The target was the transcriptional regulator SbtR-like C-terminal domain-containing protein from the Terrabacteria group.

Target sequence: MLAAYALMTYERPHGTELAALVHRGEHIARAQQQLSDFIRDLLTEGAETGDVRDDVAPDELASYCLHALAAASSLPSKAAVRRLVMVTLAGLRPPR

Starting nanobody, numbered sequentially along its chain: QVQLQESGGGLVQPGGSLRLSCAASGRDPNLVPASWFRQAPGKEREFVATATLRRGSTFYADSVQGRFTVSRDNAKNTVYLQMNSLKPEDTAVYYCAIFGFADLANLSGYWGQGTQVTVSS

Predicted starting complex, target first:
């Protein structure tokens, strides 16, 4: 779920609008902050329901997700991105 | 199973407003997050907006930031997209989607049928 949103956000790395955003530092910084805040709140909700691990702070998990998903733009295929997403999601599961 | 039905689309002039609704029915419609996507002719489907269930956090695509507002009525199991200051480039079929934590292996969510929004003079 969480990674699906980040994947869809990054699936437009070659779009003209995305390229323009990369050259506007203030705009990029605002978008990254908004995404980080959203991911943290989503992970906090998941920990409260038992779907996401609660032994790591939501801020730390959000940083993990953002950095892992940033690697998607360097991967050679959508299949590789999907595998990265699955690995990232596995790290969010509660411990046994 | 969750079923989603969008409504509220139509024809509107530039600068106008529309409010889309997405009604959820079926098992556990409180799944999070609730999201809006759109697809213009000849383009790939793109993200528009999303909201978490309880904390009320939202995230918007840059192209709609400040013009669109997503909200939720949990009593009616309905998600809304308020679209203001509409532009011709907002013309698309709008889809709502819900993604659950419980089915991470599929990475696919529940999608509605879509509602057409056309912004033209």

All structures and changes in binding reported here were predicted, not measured.

## Design 1: N30S/T58P

With N30S/T58P, the complex was predicted to form far less readily than with the starting nanobody. N30 in CDR1 had made no steady contact, and T58 in CDR2 had only grazed target F38. The variant could not be placed reliably, a result these sparse contacts did not explain.

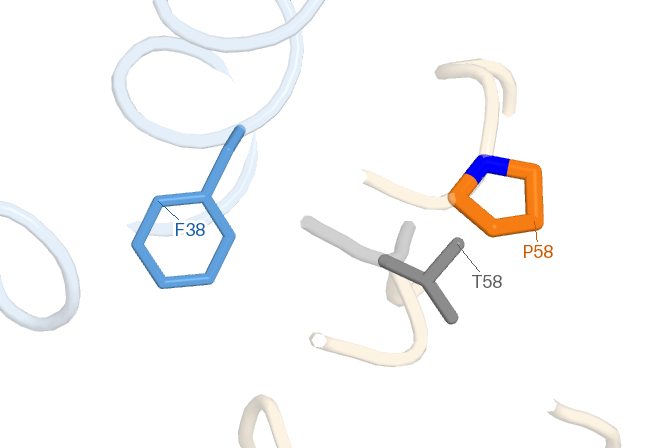
T58P near target F38, with the old side chain gray, the new one orange and the target blue. Here and below, any dashes link polar atoms that lie close in one sampled model; the text goes by what most predictions agree on, which may be fewer bonds.

## Design 2: V32K/F59M/F99L

V32K/F59M/F99L was judged a loss for predicted binding. V32 had brushed target L42 and E45, F99 had lacked steady contacts, and F59 in CDR2 had rested against target Q34, L35 and F38. Removing that aromatic ring may have mattered, but no dependable pose emerged to show it.

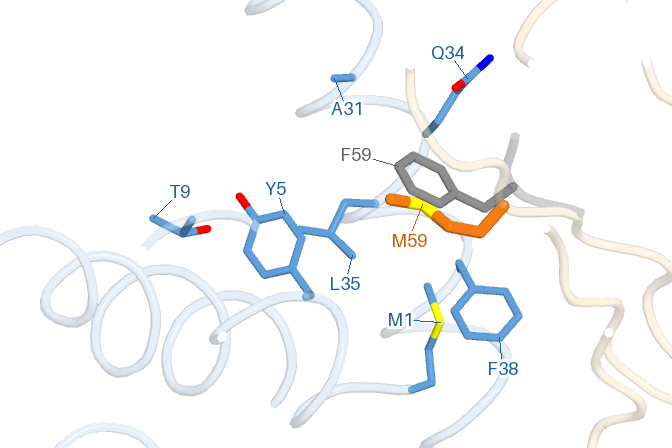
F59M with target residues including Q34, L35 and F38.

## Design 3: P33A/F101V

After P33A/F101V, the binder showed a large predicted gain in affinity, and both mutations were carried forward. In CDR1, A33 met target L42 more lightly than proline had. In CDR3, F101 had reached target L42, G46, D51 and V52, whereas valine touched only V52. Binder V32 now settled against target E45, suggesting that the smaller side chains together let the loops seat better.

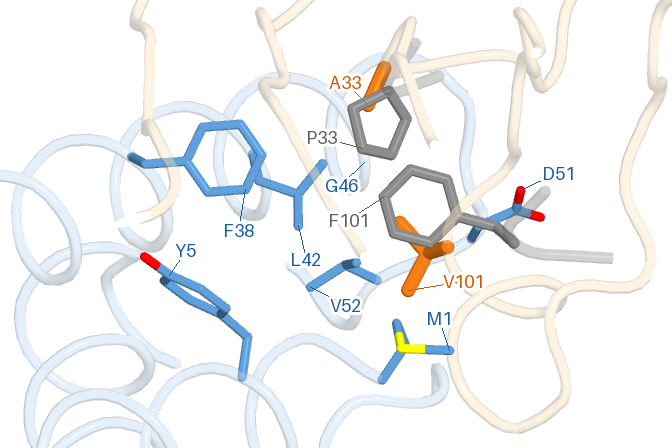
F101V and P33A with target residues including L42, G46, D51 and V52.

## Design 4: N30E/F59L/L107T

For N30E/F59L/L107T, computed affinity decreased relative to the best design so far. E30 kept the asparagine's contact with target D51 but brought like charges together, a plausible penalty. L59 retained the phenylalanine's partners. T107 lost the leucine's contact with target M1, although binder L104 gained one with target L89.

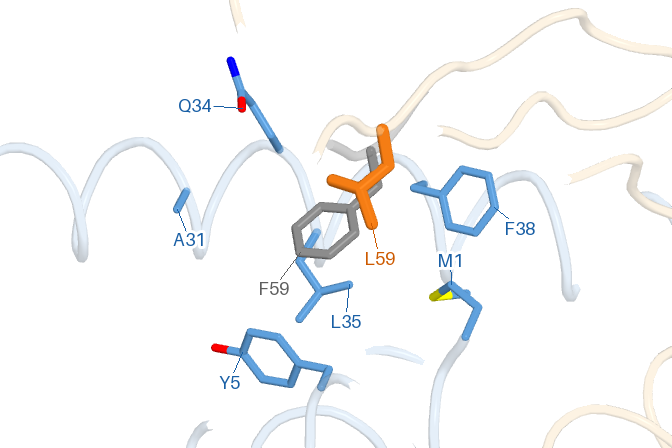
F59L with target residues including Q34, L35 and F38.

## Design 5: R54S/S57K/V101H

The predicted effect of R54S/S57K/V101H on binding was strongly unfavorable. R54 in CDR2 had formed a salt bridge with target E48 and a backbone hydrogen bond to E45; serine bonded to target D41 instead. K57 lost the serine's hydrogen bond to D41, and H101 met target D51 instead of V52. The pose shifted, and binder T52, L53 and R55 lost their bonds to E45, suggesting that the loop had slipped from its anchor.

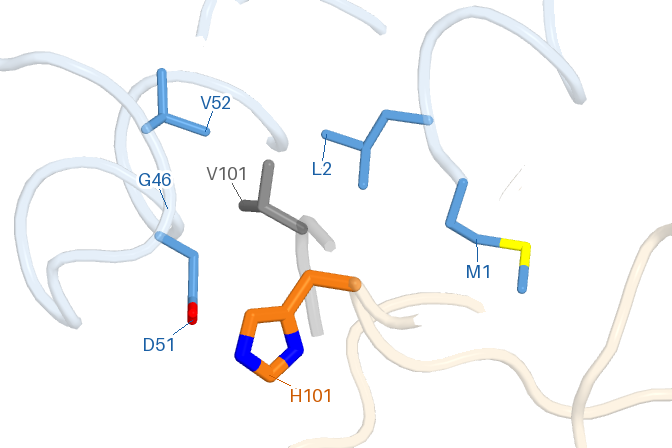
V101H with target residues including D51 and V52.

## Design 6: L104D/A105P/L107D

L104D/A105P/L107D was expected to leave binding about as strong as in the best design so far, and was not retained. D104 exchanged a backbone hydrogen bond with target M1 for a salt bridge with target R82. P105 grazed target A3 and A4 instead of M1, V85, M86 and L89, while D107 lost contact with M1. This stretch of CDR3 seemed tolerant, perhaps because new contacts offset those lost.

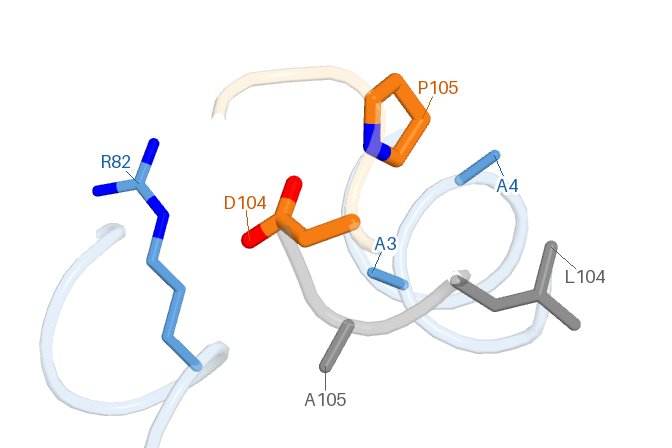
L104D and A105P with target A3, A4 and R82, the old binder laid onto the new pose.

## Design 7: V32Y/T52Y

With V32Y/T52Y, the modelled complex formed far less readily, and its arrangement was uncertain. V32 had lain against target L42 and E45. T52 had fitted among target F38, D41, L42 and E45, hydrogen-bonding to E45. Tyrosine also carries a hydroxyl, but its ring was probably too bulky for so enclosed a site.

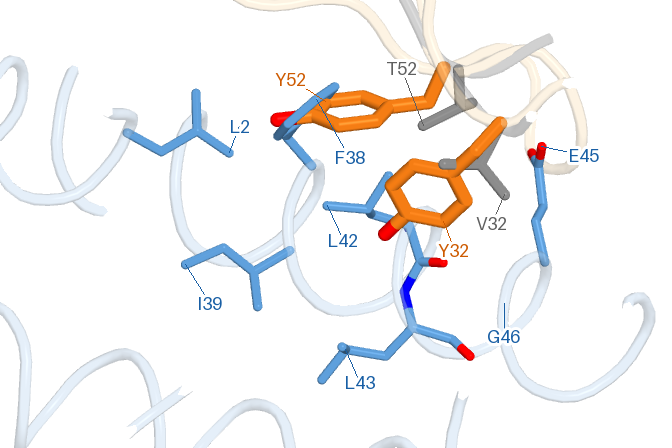
T52Y and V32Y near target F38, L42 and E45, the variant laid onto the earlier design's pose.

## Design 8: R54G/L104H

R54G/L104H amounted to a large loss for predicted binding. G54 kept the backbone bond to target E45 but could not bridge to E48, and H104 lost the leucine's backbone bond with target M1. The pose shifted, and binder L53 released E45. Since design 6 had tolerated replacing L104, the missing arginine was the likelier cause.

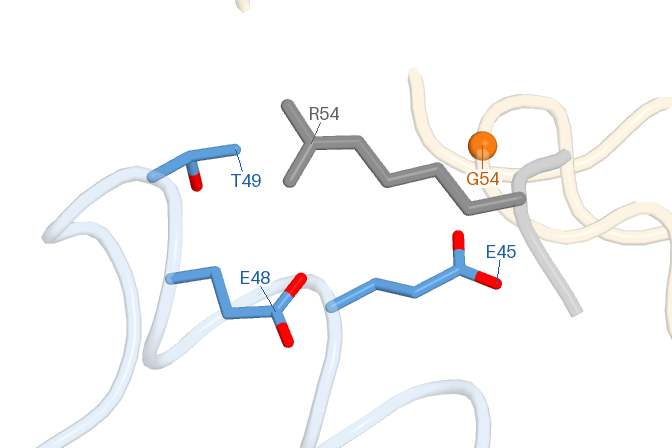
R54G with target E45, E48 and T49.

## Design 9: R55K/S57V/F59I

After R55K/S57V/F59I, predicted affinity fell far below that of the best design so far. R55 had engaged target D41, T44, E45 and E48; lysine, despite its matching charge, reached only D41. V57 added contacts with target D37 and F38 but lacked the hydroxyl that had bonded to D41, while I59 kept the phenylalanine's partners. The pose shifted, and binder T52 and L53 lost their bonds to E45.

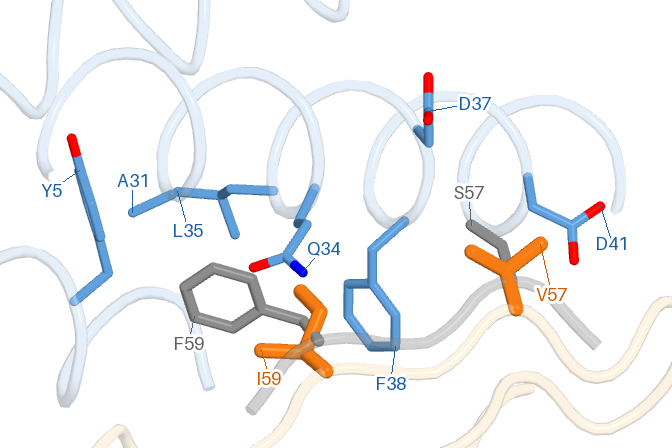
F59I and S57V with target residues including L35, D37, F38 and D41.

## Design 10: N30S/S57T/T58P

For N30S/S57T/T58P, computed affinity increased, and all three mutations were carried forward. T57 preserved the serine's hydrogen bond to target D41 and added contacts with D37 and F38, as suits a side chain bearing both hydroxyl and methyl groups. S30 eased away from target D51, and P58 grazed target Q34 and F38. Binder R55 gained a salt bridge with target E45, while binder D62 released target H27. N30S/T58P had fared poorly in design 1, so its effect apparently depended on the accompanying residues.

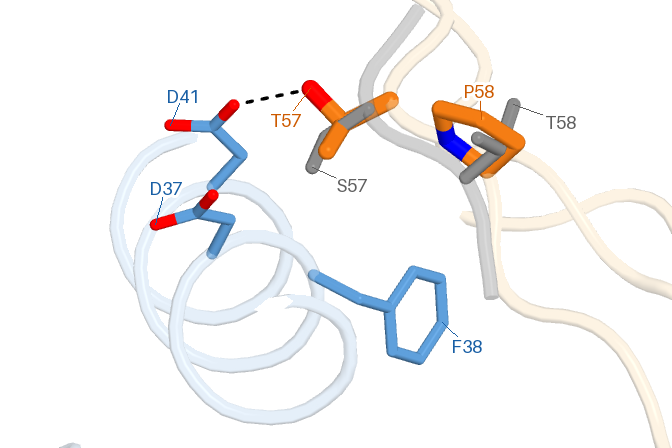
S57T and T58P with target D37, F38 and D41.

## Design 11: V32F/F59L/A105P

The modelled effect of V32F/F59L/A105P was highly unfavorable, and no trustworthy pose was found. V32 had contacted target L42 and E45, F59 the patch around target F38, and A105 target M86. Proline at 105 had been tolerated in design 6, which cast more suspicion on the other two mutations.

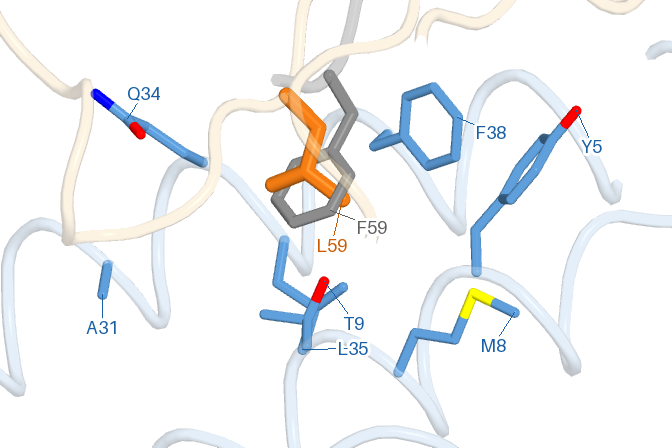
F59L with target residues including Q34, L35 and F38.

## Design 12: L31K/R54S/F59L

L31K/R54S/F59L was expected to make binding much weaker, and the variant's placement was unresolved. L31 had only skimmed target T49. The decline more plausibly came from losing both the R54 salt bridge to target E48 and the F59 ring beside target F38.

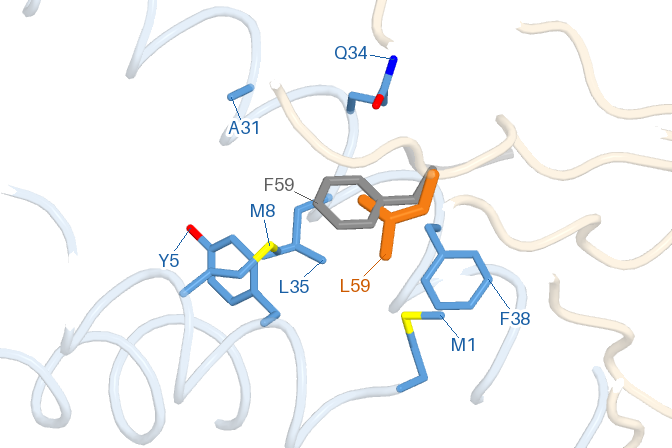
F59L near target Q34, L35 and F38, the variant laid onto the earlier design's pose.

## Design 13: P29I/R55V

With P29I/R55V, the complex was predicted to form far less readily, with no reliable geometry. P29 had been peripheral, just reaching target T49, whereas R55 had formed salt bridges with target E45 and E48. A short, uncharged valine could replace neither, which probably accounted for much of the loss.

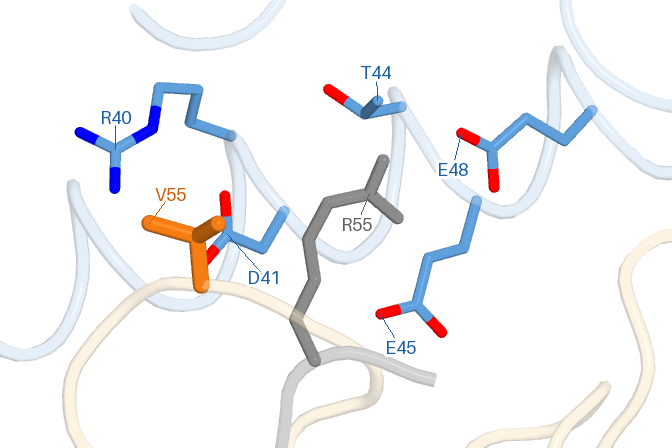
R55V near target D41, T44, E45 and E48, the variant laid onto the earlier design's pose.

## Design 14: S30Y/V32Y/R54N

S30Y/V32Y/R54N represented a large loss for computed binding. Y30 leaned on target D51, and Y32 extended beyond the valine's contacts to hydrogen-bond with target T49 and D51. However, N54 lacked the salt bridge to target E48, and positions 52 to 54 all lost their hydrogen bonds to target E45. The added CDR1 contacts apparently could not compensate for a loosened CDR2.

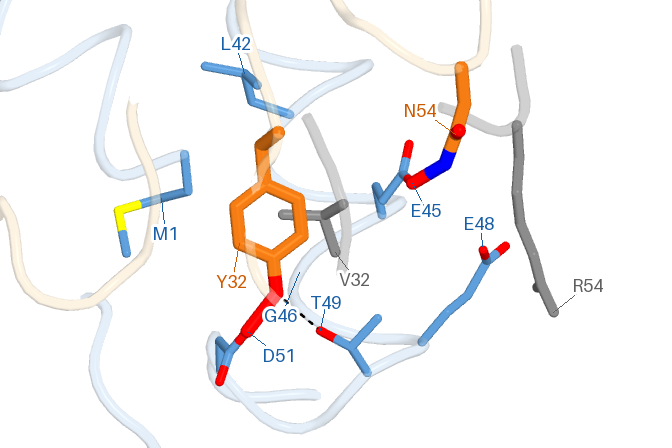
V32Y and R54N with target residues including E45, E48, T49 and D51.

## Design 15: F59I/V101R

After F59I/V101R, the binder showed lower predicted affinity than the best design so far. I59 kept the phenylalanine's partners and added target M1. R101 traded contact with target V52 for a salt bridge to D51 and a hydrogen bond to the L42 backbone. Yet the pose shifted, and binder V32, T52 and L53 lost interactions with target E45, perhaps the price of accommodating the long arginine.

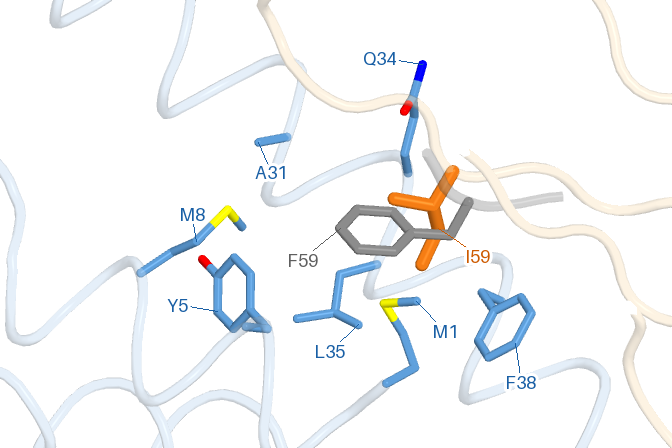
F59I with target residues including M1, Q34, L35 and F38.

## Design 16: A33G/R55L/V101E

For A33G/R55L/V101E, modelled affinity decreased sharply, and the binding mode was indeterminate. A33 had lightly touched target F38 and L42, and V101 had met target V52. Leucine removed the charge that R55 had offered target E45 and E48, while E101 introduced an acid near target D51. Both changes seemed ill suited to this acidic surface.

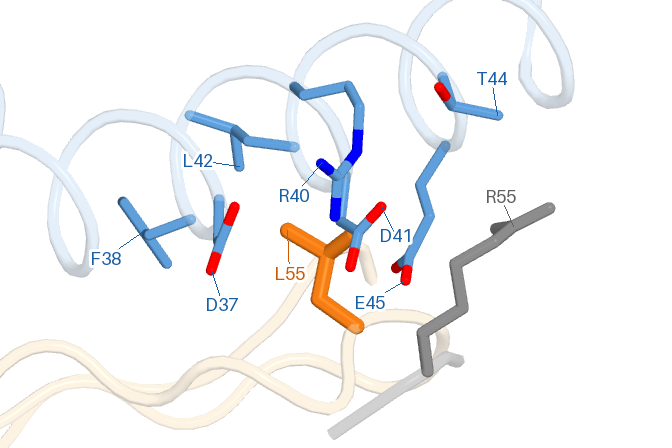
R55L near target D41, T44 and E45, the variant laid onto the earlier design's pose.

## Design 17: S30N/A33P/V101F

The predicted effect of S30N/A33P/V101F was strongly unfavorable, and no credible pose was obtained. These mutations restored starting residues where smaller ones had made modest contacts: S30 with target T49 and D51, A33 with F38 and L42, and V101 with V52. Together with design 1, this suggested that the CDR2 changes helped only alongside the smaller residues introduced in design 3.

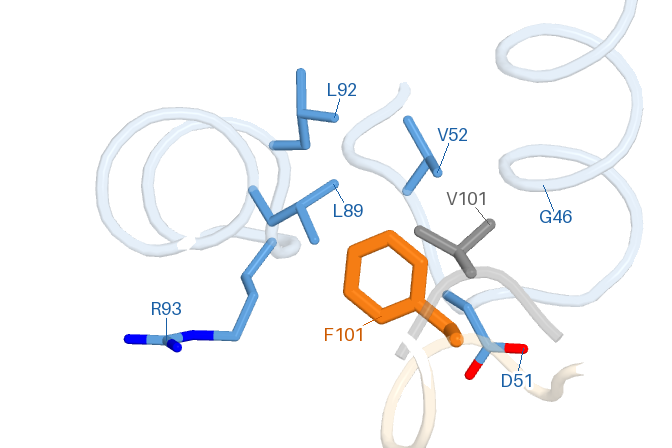
V101F near target G46, D51 and V52, the variant laid onto the earlier design's pose.

## What the predictions favored

Design 10 was the best overall, differing from the start by N30S/P33A/S57T/T58P/F101V. It was predicted to bind far better than the starting nanobody, with moderate confidence in its interface.

Final sequence: QVQLQESGGGLVQPGGSLRLSCAASGRDPSLVAASWFRQAPGKEREFVATATLRRGTPFYADSVQGRFTVSRDNAKNTVYLQMNSLKPEDTAVYYCAIFGVADLANLSGYWGQGTQVTVSS

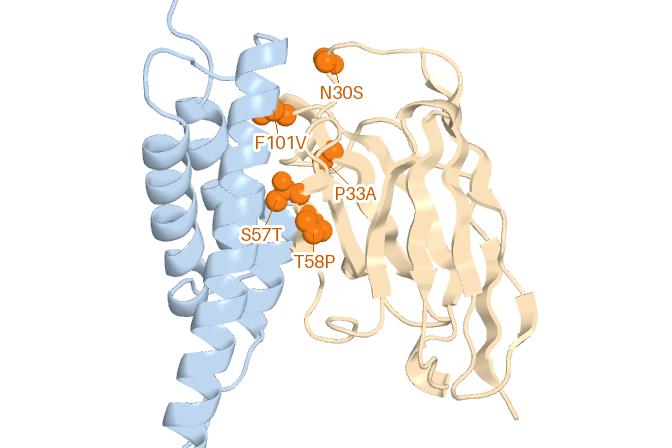
The final complex, with the target pale blue, the binder pale orange and side chains differing from the start as orange spheres.

Because mutations were always combined, preferences at single positions remained inferences. The predictions favored a CDR2 anchored on the acidic helical face formed by target D41, E45 and E48. This called for arginines at binder positions 54 and 55, threonine at 52 and the loop backbone bonding to E45, and a small hydroxyl-bearing residue at 57, preferably threonine, bonding to D41.

Around that anchor, they favored phenylalanine at binder position 59 against target Q34, L35 and F38, and compact nonpolar residues at 32, 33 and 101 facing target L42 and V52. Binder positions 104, 105 and 107 appeared more permissive. The changes to avoid were replacing either arginine or F59, adding bulk at 32, 52 or 101, placing acids near target D51, and gaining new contacts at the expense of the hydrogen bonds to target E45.